# Swapping side chains on a nanobody against an ester cyclase

Our target is an ester cyclase from Actinomycetota: MNSVSERNKHKVRLFVEAVWNQGQLELVDELVAADYIGRVGCAHPGIRGPRGVRQFVASRRRTHPGLYIRIEDQIAEEDRVVTRWQATTSESAGRPPGAPPGAVRCCEGISIVRLIAGKQVDSHTQYSDLTSASAGRSPRSYPGTAGRVRGAQPLATHSPEE

Our starting nanobody, numbered sequentially along the chain, is: QVQLQESGGGLVQAGGSLRLSCAASGTTEIINLMGWYRQAPGKEREFVATIFDDGSTLYADSVKGRFTISRDNAKNTVYLQMNSLKPEDTAVYYCAVSLPYRRGLSYWGQGTQVTVSS

Co-folded model of the target and the binder:
Amino acid sequence: MNSVSERNKHKVRLFVEAVWNQGQLELVDELVAADYIGRVGCAHPGIRGPRGVRQFVASRRRTHPGLYIRIEDQIAEEDRVVTRWQATTSESAGRPPGAPPGAVRCCEGISIVRLIAGKQVDSHTQYSDLTSASAGRSPRSYPGTAGRVRGAQPLATHSPEE
Amino acid sequence: QVQLQESGGGLVQAGGSLRLSCAASGTTEIINLMGWYRQAPGKEREFVATIFDDGSTLYADSVKGRFTISRDNAKNTVYLQMNSLKPEDTAVYYCAVSLPYRRGLSYWGQGTQVTVSS
């Protein structure tokens, strides 16, 4: 790893692949700072610390069987990593007609993560919710075309449950 | 189905070296992450090192400068060269791999014991 920016990109990739896609929650303490705050959109409270991240990831994986996050692009500069991603679920929603084998769409988004000393300290995520319930809104477009629920950063809610 | 075969653990004196190997079989897909974790008695499993499909690496702070991870893509094998071993490195070491587009827990090896004596 040659630069801080390149190292930070790889840490975010590891977070997406190992924590979100594979459920390796023990890695969260290595990748997320104790004072971490994650935010999604403008209408929700923050996810706090490694415990909040673990609880959020576990909950989303349980309620969305087959949830998989694909990184579409990453750009990093100084202490920030921007990740464009899509989230799909393969379960009961079925597959869109004409899609490649296994493709299922649910949301896509962009997450901006700040890292200090190789750990995530905050994040902001904007995403398009492509579930059938989100159709019909016209004035604001959601960026991107294919989606996943979340990229490199979890939503902001701390829960004491396991 | 992916199968992992670990080797190279053992007993070594402090300051010594060991090289762990983990061969993955049962897939022709590109393995995007290959890594090592460890678990000492009475402790939670912790991250040691990972290597990406593009050759870039990440290490836990406790092993930086002493351990080197590498991979041989032709053999689907990840290696962990452990130098300057300390008693604190005593643990069962687990290999883990991830494939793109596969949901679930990482594929894990059964573990190999590394014991570092004073």
């Amino acid at each position: 790893m040659n630069s801080v920016s390149e190292r930070n990109k790889h840490k975010v990739r590891l977070f997406v692949e190992a924590v979100w896609n594979q459920g390796q929650l023990e890695l969260v303490d290595e990748l997320v700072a104790a004072d971490y705050i994650g935010r999604v959109g403008c209408a929700h409270p923050g996810i706090r610390g490694p415990r909040g991240v673990r609880q959020f990831v576990a909950s989303r994986r349980r309620t969305h069987p087959g949830l998989y996050i694909r990184i579409e692009d990453q750009i990093a500069e100084e202490d920030r990593v921007v990740t464009r991603w899509q989230a799909t679920t393969s379960e009961s929603a079925g597959r869109p007609p004409g899609a490649p084998p296994g493709a299922v769409r649910c949301c896509e988004g962009i997450s901006i993560v700040r890292l200090i000393a190789g750990k995530q300290v905050d994040s902001h995520t904007q995403y398009s919710d492509l579930t059938s319930a989100s159709a019909g809104r016209s004035p604001r477009s959601y960026p991107g075309t294919a989606g996943r629920v979340r990229g490199a950063q979890p939503l902001a809610t701390h829960s004491p449950e396991e | 189905q992916v199968q992992l075969q670990e080797s190279g653990g053992g007993l070594v004196q402090a300051g010594g070296s060991l090289r762990l190997s983990c061969a993955a079989s049962g897939t022709t897909e590109i393995i995007n992450l290959m890594g090592w974790y460890r678990q000492a008695p009475g402790k939670e499993r912790e991250f040691v090192a990972t290597i990406f499909d593009d050759g870039s690496t990440l290490y836990a702070d406790s092993v930086k400068g002493r351990f080197t991870i590498s991979r041989d893509n032709a053999k689907n094998t990840v290696y962990l060269q452990m130098n300057s071993l300390k008693p604190e490195d005593t643990a069962v070491y687990y290999c883990a791999v991830s494939l793109p587009y596969r949901r679930g827990l990482s594929y894990w090896g059964q573990g190999t014991q590394v014991t570092v004596s004073s």

Every structure and binding effect described here comes from prediction, not from measurement.

## F52D/L58F/Y101F

We begin with F52D/L58F/Y101F, and the modelled interaction gets weaker. Neither design can be placed reliably on the target, so contacts cannot tell us why. The starting nanobody remains the parent, our best design so far.

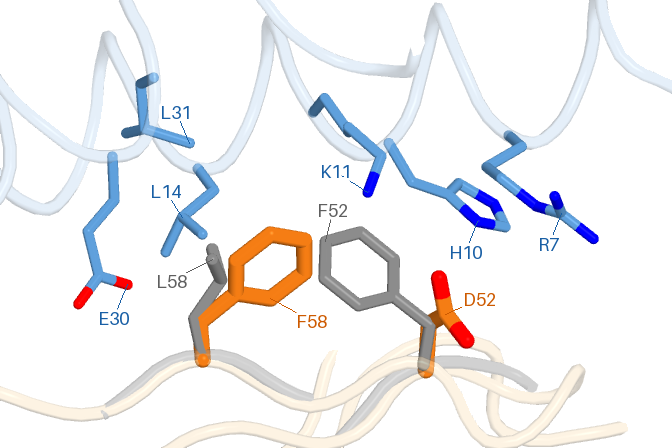
F52D and L58F near target His10, Leu14 and Glu30, with the old binder laid onto the new pose; old side chains are gray, new ones orange and target residues blue. Here and below, any dashes link polar atoms that lie close in one sampled model; some don't hold up in repeat predictions, and the text doesn't count them.

## S56A

S56A leaves predicted binding about the same. Without its hydroxyl, this CDR2 residue rests against target His10, but the parent offers no dependable pose for comparison. We keep serine.

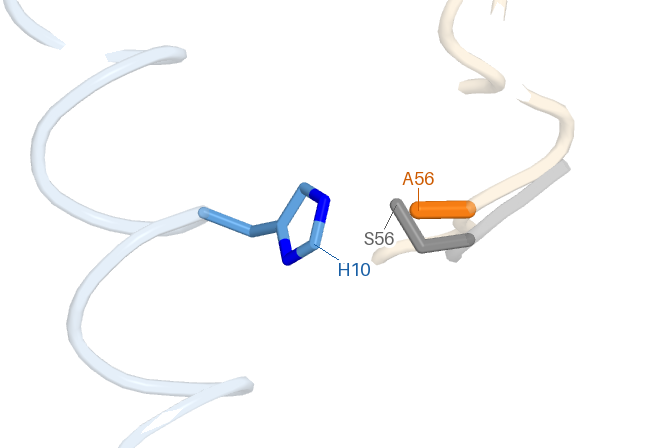
S56A beside target His10.

## N32L/G104K

N32L/G104K is disfavored by the calculation. It makes CDR1 greasier and adds a positive charge to CDR3, but with both poses uncertain, the cause stays open.

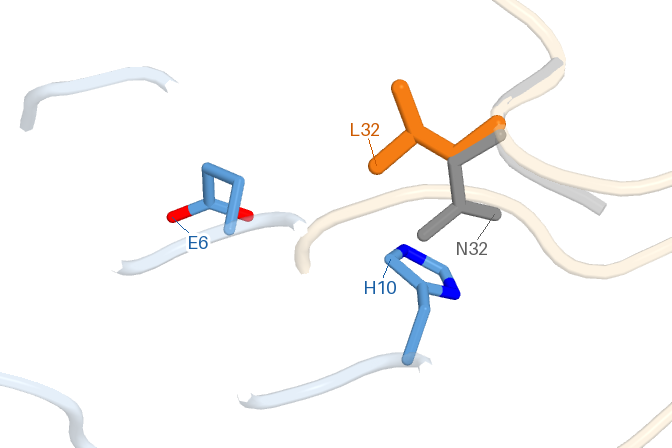
N32L near target Glu6 and His10, with the old binder on the new pose.

## F52L/L58V/R102S

With F52L/L58V/R102S, the modelled interaction gets far stronger, and this variant becomes the parent.

We now have a defined pose. In CDR2, Leu52 lies against the target's helical Arg13, Leu14 and Glu17, while Val58 nestles among target Leu14, Leu27, Glu30 and Leu31. In CDR3, Ser102 hydrogen-bonds to target Gln22. All three side chains shrink, which may let the nanobody settle onto this leucine-rich surface, though we cannot credit any one swap.

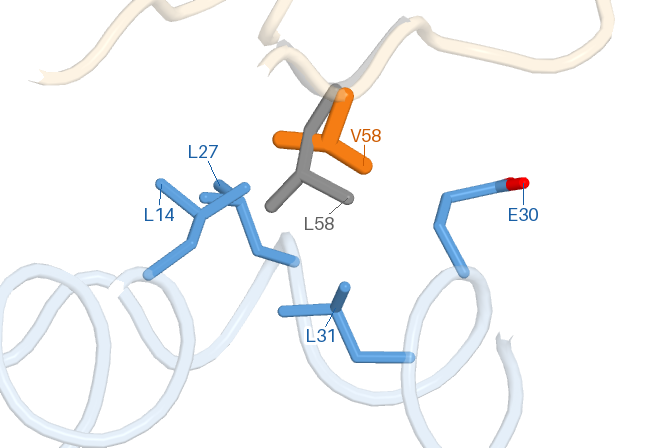
L58V among target Leu14, Leu27, Glu30 and Leu31, with the old binder on the new pose.

## D54T/S102F/L105I

D54T/S102F/L105I is predicted to bind far more weakly. Binder Asp54 forms a salt bridge with target Arg13, which neutral threonine cannot replace. Phe102 gives up the hydrogen bond to target Gln22, while binder residue 105 only grazes the surface either way. The lost polar pairings are the likely cost.

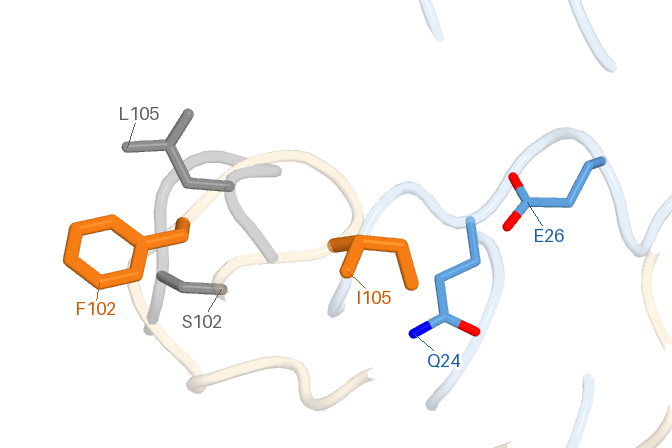
S102F and L105I near target Gln24 and Glu26, with the old binder on the new pose.

## S56N/Y59H/Y101A

Next comes S56N/Y59H/Y101A, which the calculation strongly disfavors. In the parent, CDR3's Tyr101 lies against target Tyr68 and Arg70 and hydrogen-bonds to both; alanine keeps none of this. Binder Lys64 also loses its salt bridge to target Glu30, which binder residue 59 only brushes before and after. Asn56 gains a hydrogen bond to the backbone of target His10, apparently too little to compensate.

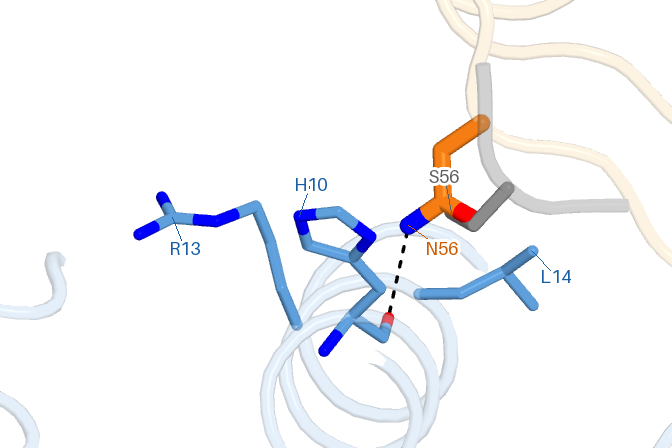
S56N with target His10, Arg13 and Leu14.

## V58I/Y101F

V58I/Y101F makes the modelled interaction much weaker, and the pose becomes uncertain. Isoleucine's extra carbon may crowd the target leucines around binder position 58, and phenylalanine lacks the hydroxyl that may link Tyr101 to target Arg70. Either small change could be responsible.

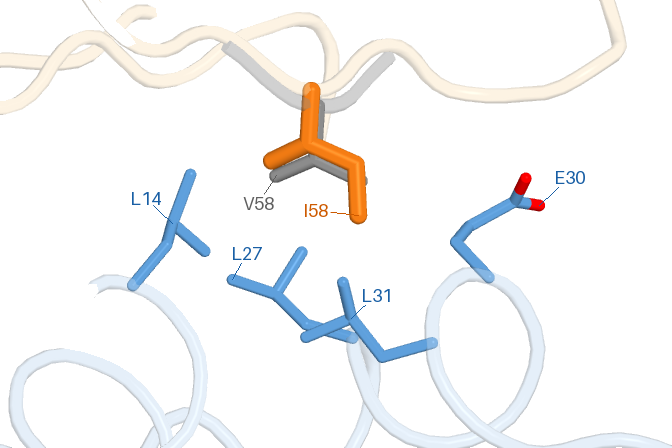
V58I among target Leu14, Leu27, Glu30 and Leu31.

## D54S/Y101L

The D54S/Y101L variant is predicted to bind far more weakly, and it has no reliable placement. It removes both the charge that pairs with target Arg13 and the ring that meets target Tyr68, plausibly loosening CDR2 and CDR3 at once.

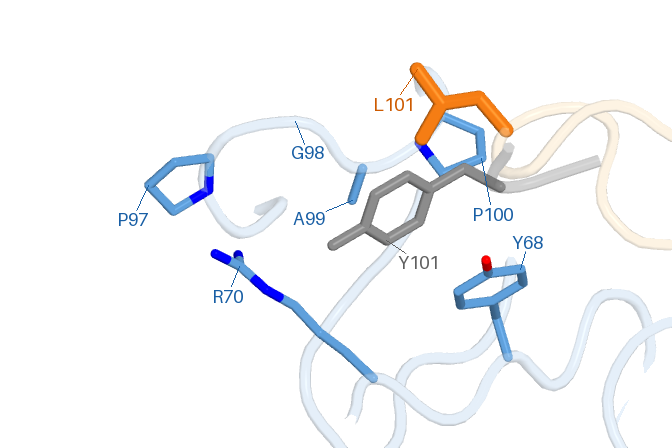
Y101L near target Tyr68 and Arg70, with the variant laid onto the parent's pose.

## L52S/Y101D

L52S/Y101D is heavily disfavored by the calculation. With no trustworthy new pose, we reason from the parent: serine offers little of leucine's nonpolar surface to target Leu14, and aspartate puts a short, charged group where a ring lies against target Tyr68.

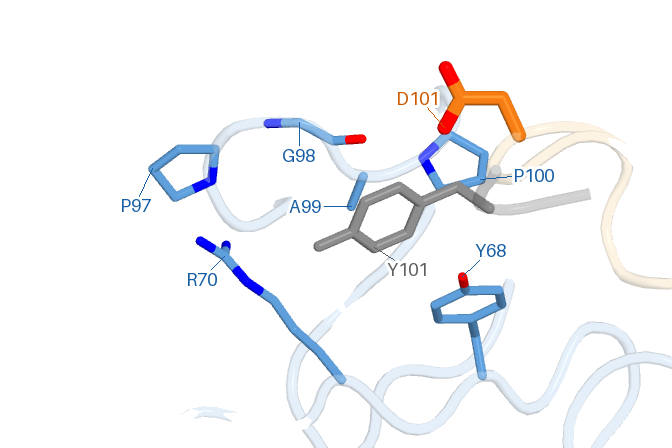
Y101D near target Tyr68 and Arg70, shown on the parent's pose.

## L52Y/Y101F/R103K

With L52Y/Y101F/R103K, the modelled interaction gets far weaker and the pose is no longer dependable. Tyrosine may be too bulky for Leu52's place against the target helix. But binder residue 101 also loses its hydroxyl, and Arg103, which rests on target Gly66, is replaced, so we cannot separate the causes.

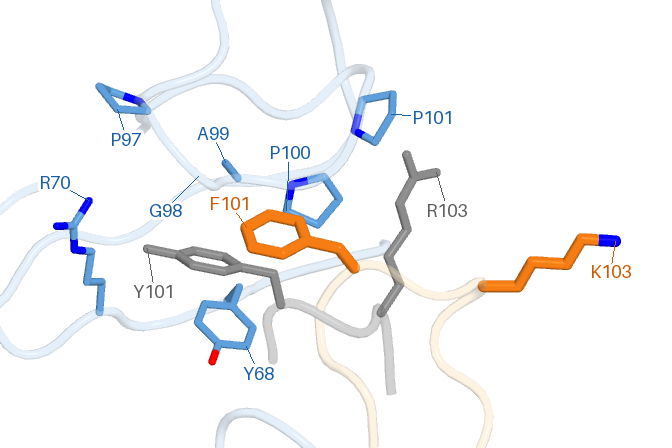
Y101F and R103K near target Tyr68 and Arg70, shown on the parent's pose.

## S56A/L105R

S56A/L105R is predicted to bind more tightly, and we carry both swaps forward.

Where binder Ser56 touches target His10 alone, Ala56 also reaches Leu14, a natural partner for a methyl group. Arg105, like the leucine before it, only skims target Gln22. Elsewhere, binder Phe47 gains contact with target Glu30, while some contacts disappear, including Tyr101's backbone hydrogen bond to target Tyr68. Alanine's packing is a tempting explanation, but S56A alone makes little difference in the starting design, and here it has company.

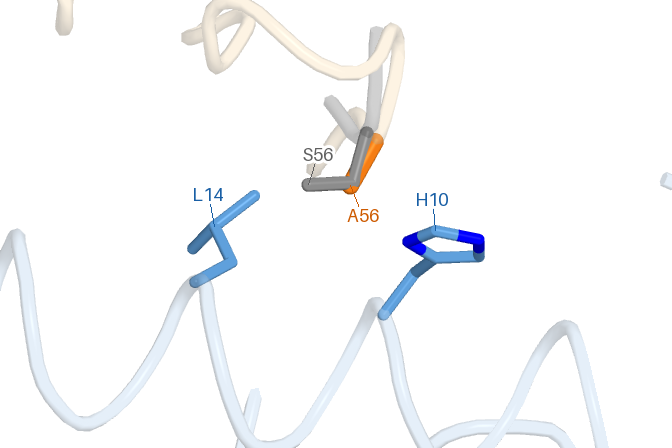
S56A with target His10 and Leu14.

## T57S/L99F/R105W

T57S/L99F/R105W leaves the modelled interaction essentially unchanged, so the parent stays. Ser57 keeps the backbone hydrogen bond to target Lys11, and Phe99 remains at the fringe of target Gln22. Trp105 gains packing against target Gln24, perhaps offset by packing lost at binder Tyr37, Phe47 and Ser98.

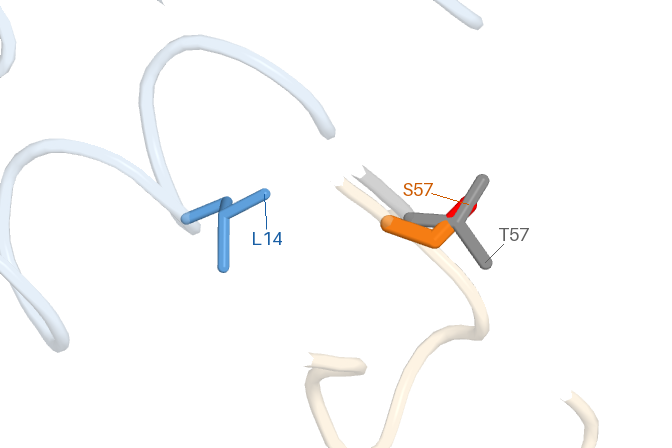
T57S near target Leu14.

## A56V/Y101M

For A56V/Y101M, the prediction is much weaker binding. Val56 still meets target His10 and Leu14, whereas Met101 loses hold of target Tyr68. That points toward the missing ring, although valine's added bulk could contribute.

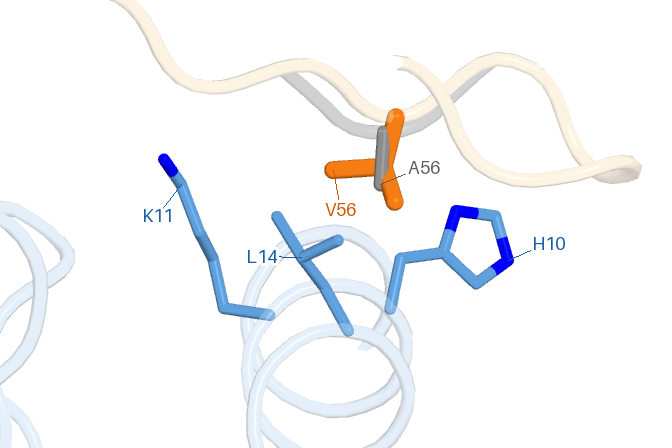
A56V with target His10, Lys11 and Leu14.

## G104R

G104R is neither favored nor disfavored by the calculation, and we keep glycine. Its backbone hydrogen bond to target Gln22 gives way to a glancing contact, which suggests that this particular bond is dispensable.

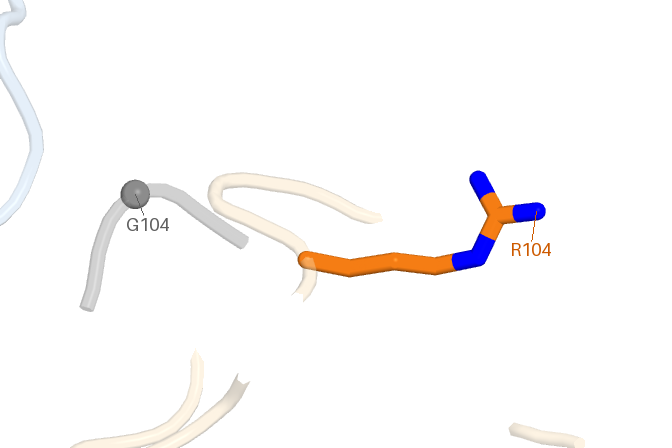
G104R, with the old binder on the new pose and no target residue close enough to draw.

## I30S

With I30S alone, the modelled interaction gets stronger, giving us a new parent. Neither side chain at this CDR1 position makes lasting contact with the target, and binder Phe47 loses its packing against target Glu30. The gain belongs to this swap, but the contacts do not explain it.

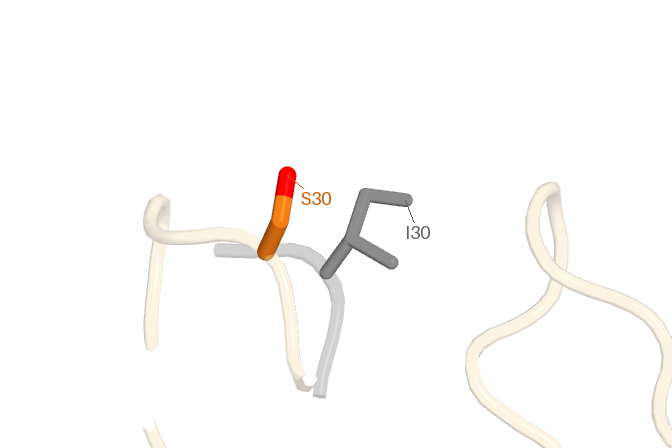
I30S, with no target residue close enough to draw.

## P100V/R105W

P100V/R105W is predicted to bind more weakly. Binder residue 100 stays clear of the target, and Trp105 leans on target Gln24. Backbone hydrogen bonds to target Gln22 appear, but binder Leu33 and Ser98 lose packing. Since Trp105 also occurs in a neutral variant, we might suspect that proline's rigidity helps shape CDR3.

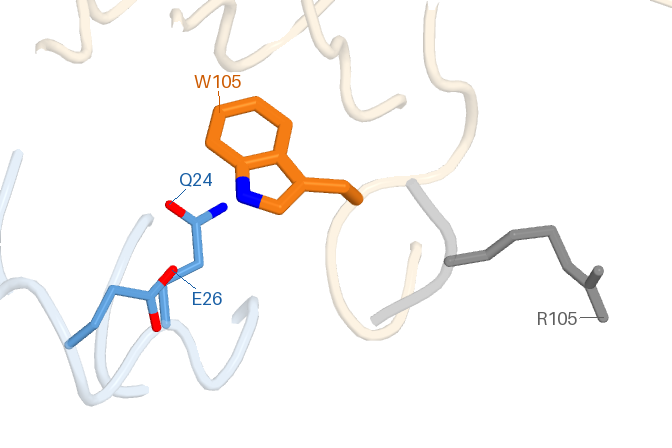
R105W near target Gln24 and Glu26, with the old binder on the new pose.

## T57S/Y101R/S106D

T57S/Y101R/S106D is strongly disfavored by the calculation. Ser57 preserves the backbone bond to target Lys11, but Arg101 loses target Tyr68, and Asp106 gives up a faint contact with target Gln24. Binder Arg103 also ends up near target Arg61, positive beside positive. Lost ring packing and charge repulsion are both plausible costs.

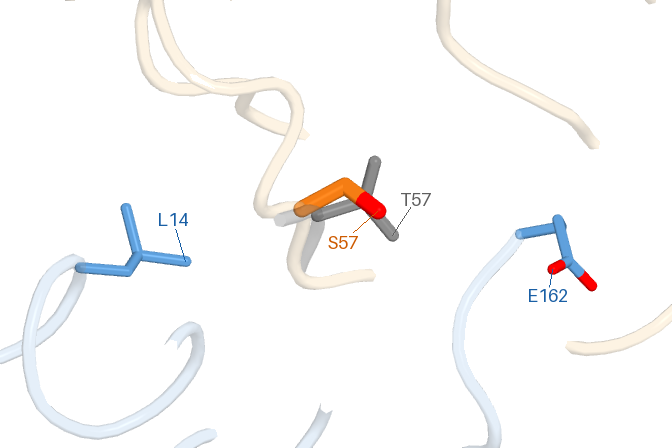
T57S with target Leu14 and Glu162.

## What this target wants from a binder

Our best design carries I30S/F52L/S56A/L58V/R102S/L105R. It has a confidently modelled interface and is predicted to bind far more tightly than the start.

Its sequence is: QVQLQESGGGLVQAGGSLRLSCAASGTTESINLMGWYRQAPGKEREFVATILDDGATVYADSVKGRFTISRDNAKNTVYLQMNSLKPEDTAVYYCAVSLPYSRGRSYWGQGTQVTVSS

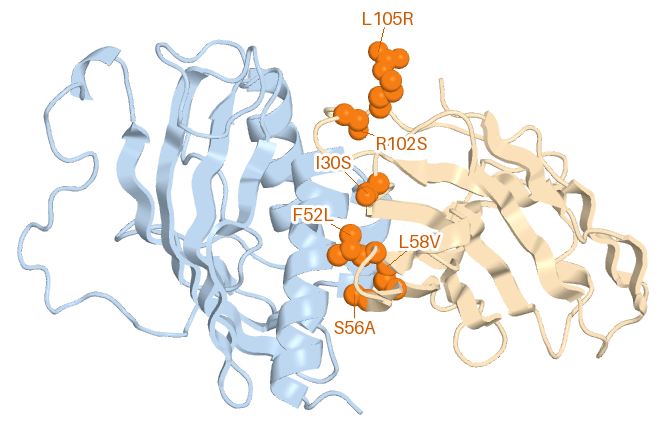
The final complex, with the target pale blue, the binder pale orange and side chains that differ from the start as orange spheres.

On the target's helical patch of Leu14, Leu27 and Leu31, the predictions favor modestly sized nonpolar side chains from CDR2: Leu52, Ala56 and Val58. The framework joins in, with binder Tyr37 and Phe47 against target Glu26.

Around that patch, they favor matched polar partners. Binder Asp54 pairs with target Arg13, Lys64 with target Glu30, and Asn32 with target Glu17, while the small Ser102 and the CDR3 backbone hydrogen-bond to target Gln22. Away from the contacts, serine is preferred to isoleucine at binder position 30.

The predictions also favor keeping binder Tyr101 against target Tyr68. Every variant that replaces it fares worse, even with phenylalanine, although none changes it alone. With the same caution about combined swaps, they argue against bulkier residues at binder positions 52, 58 and 102, against removing Asp54's charge or Pro100's rigidity, and against bringing positive charge close to target Arg61.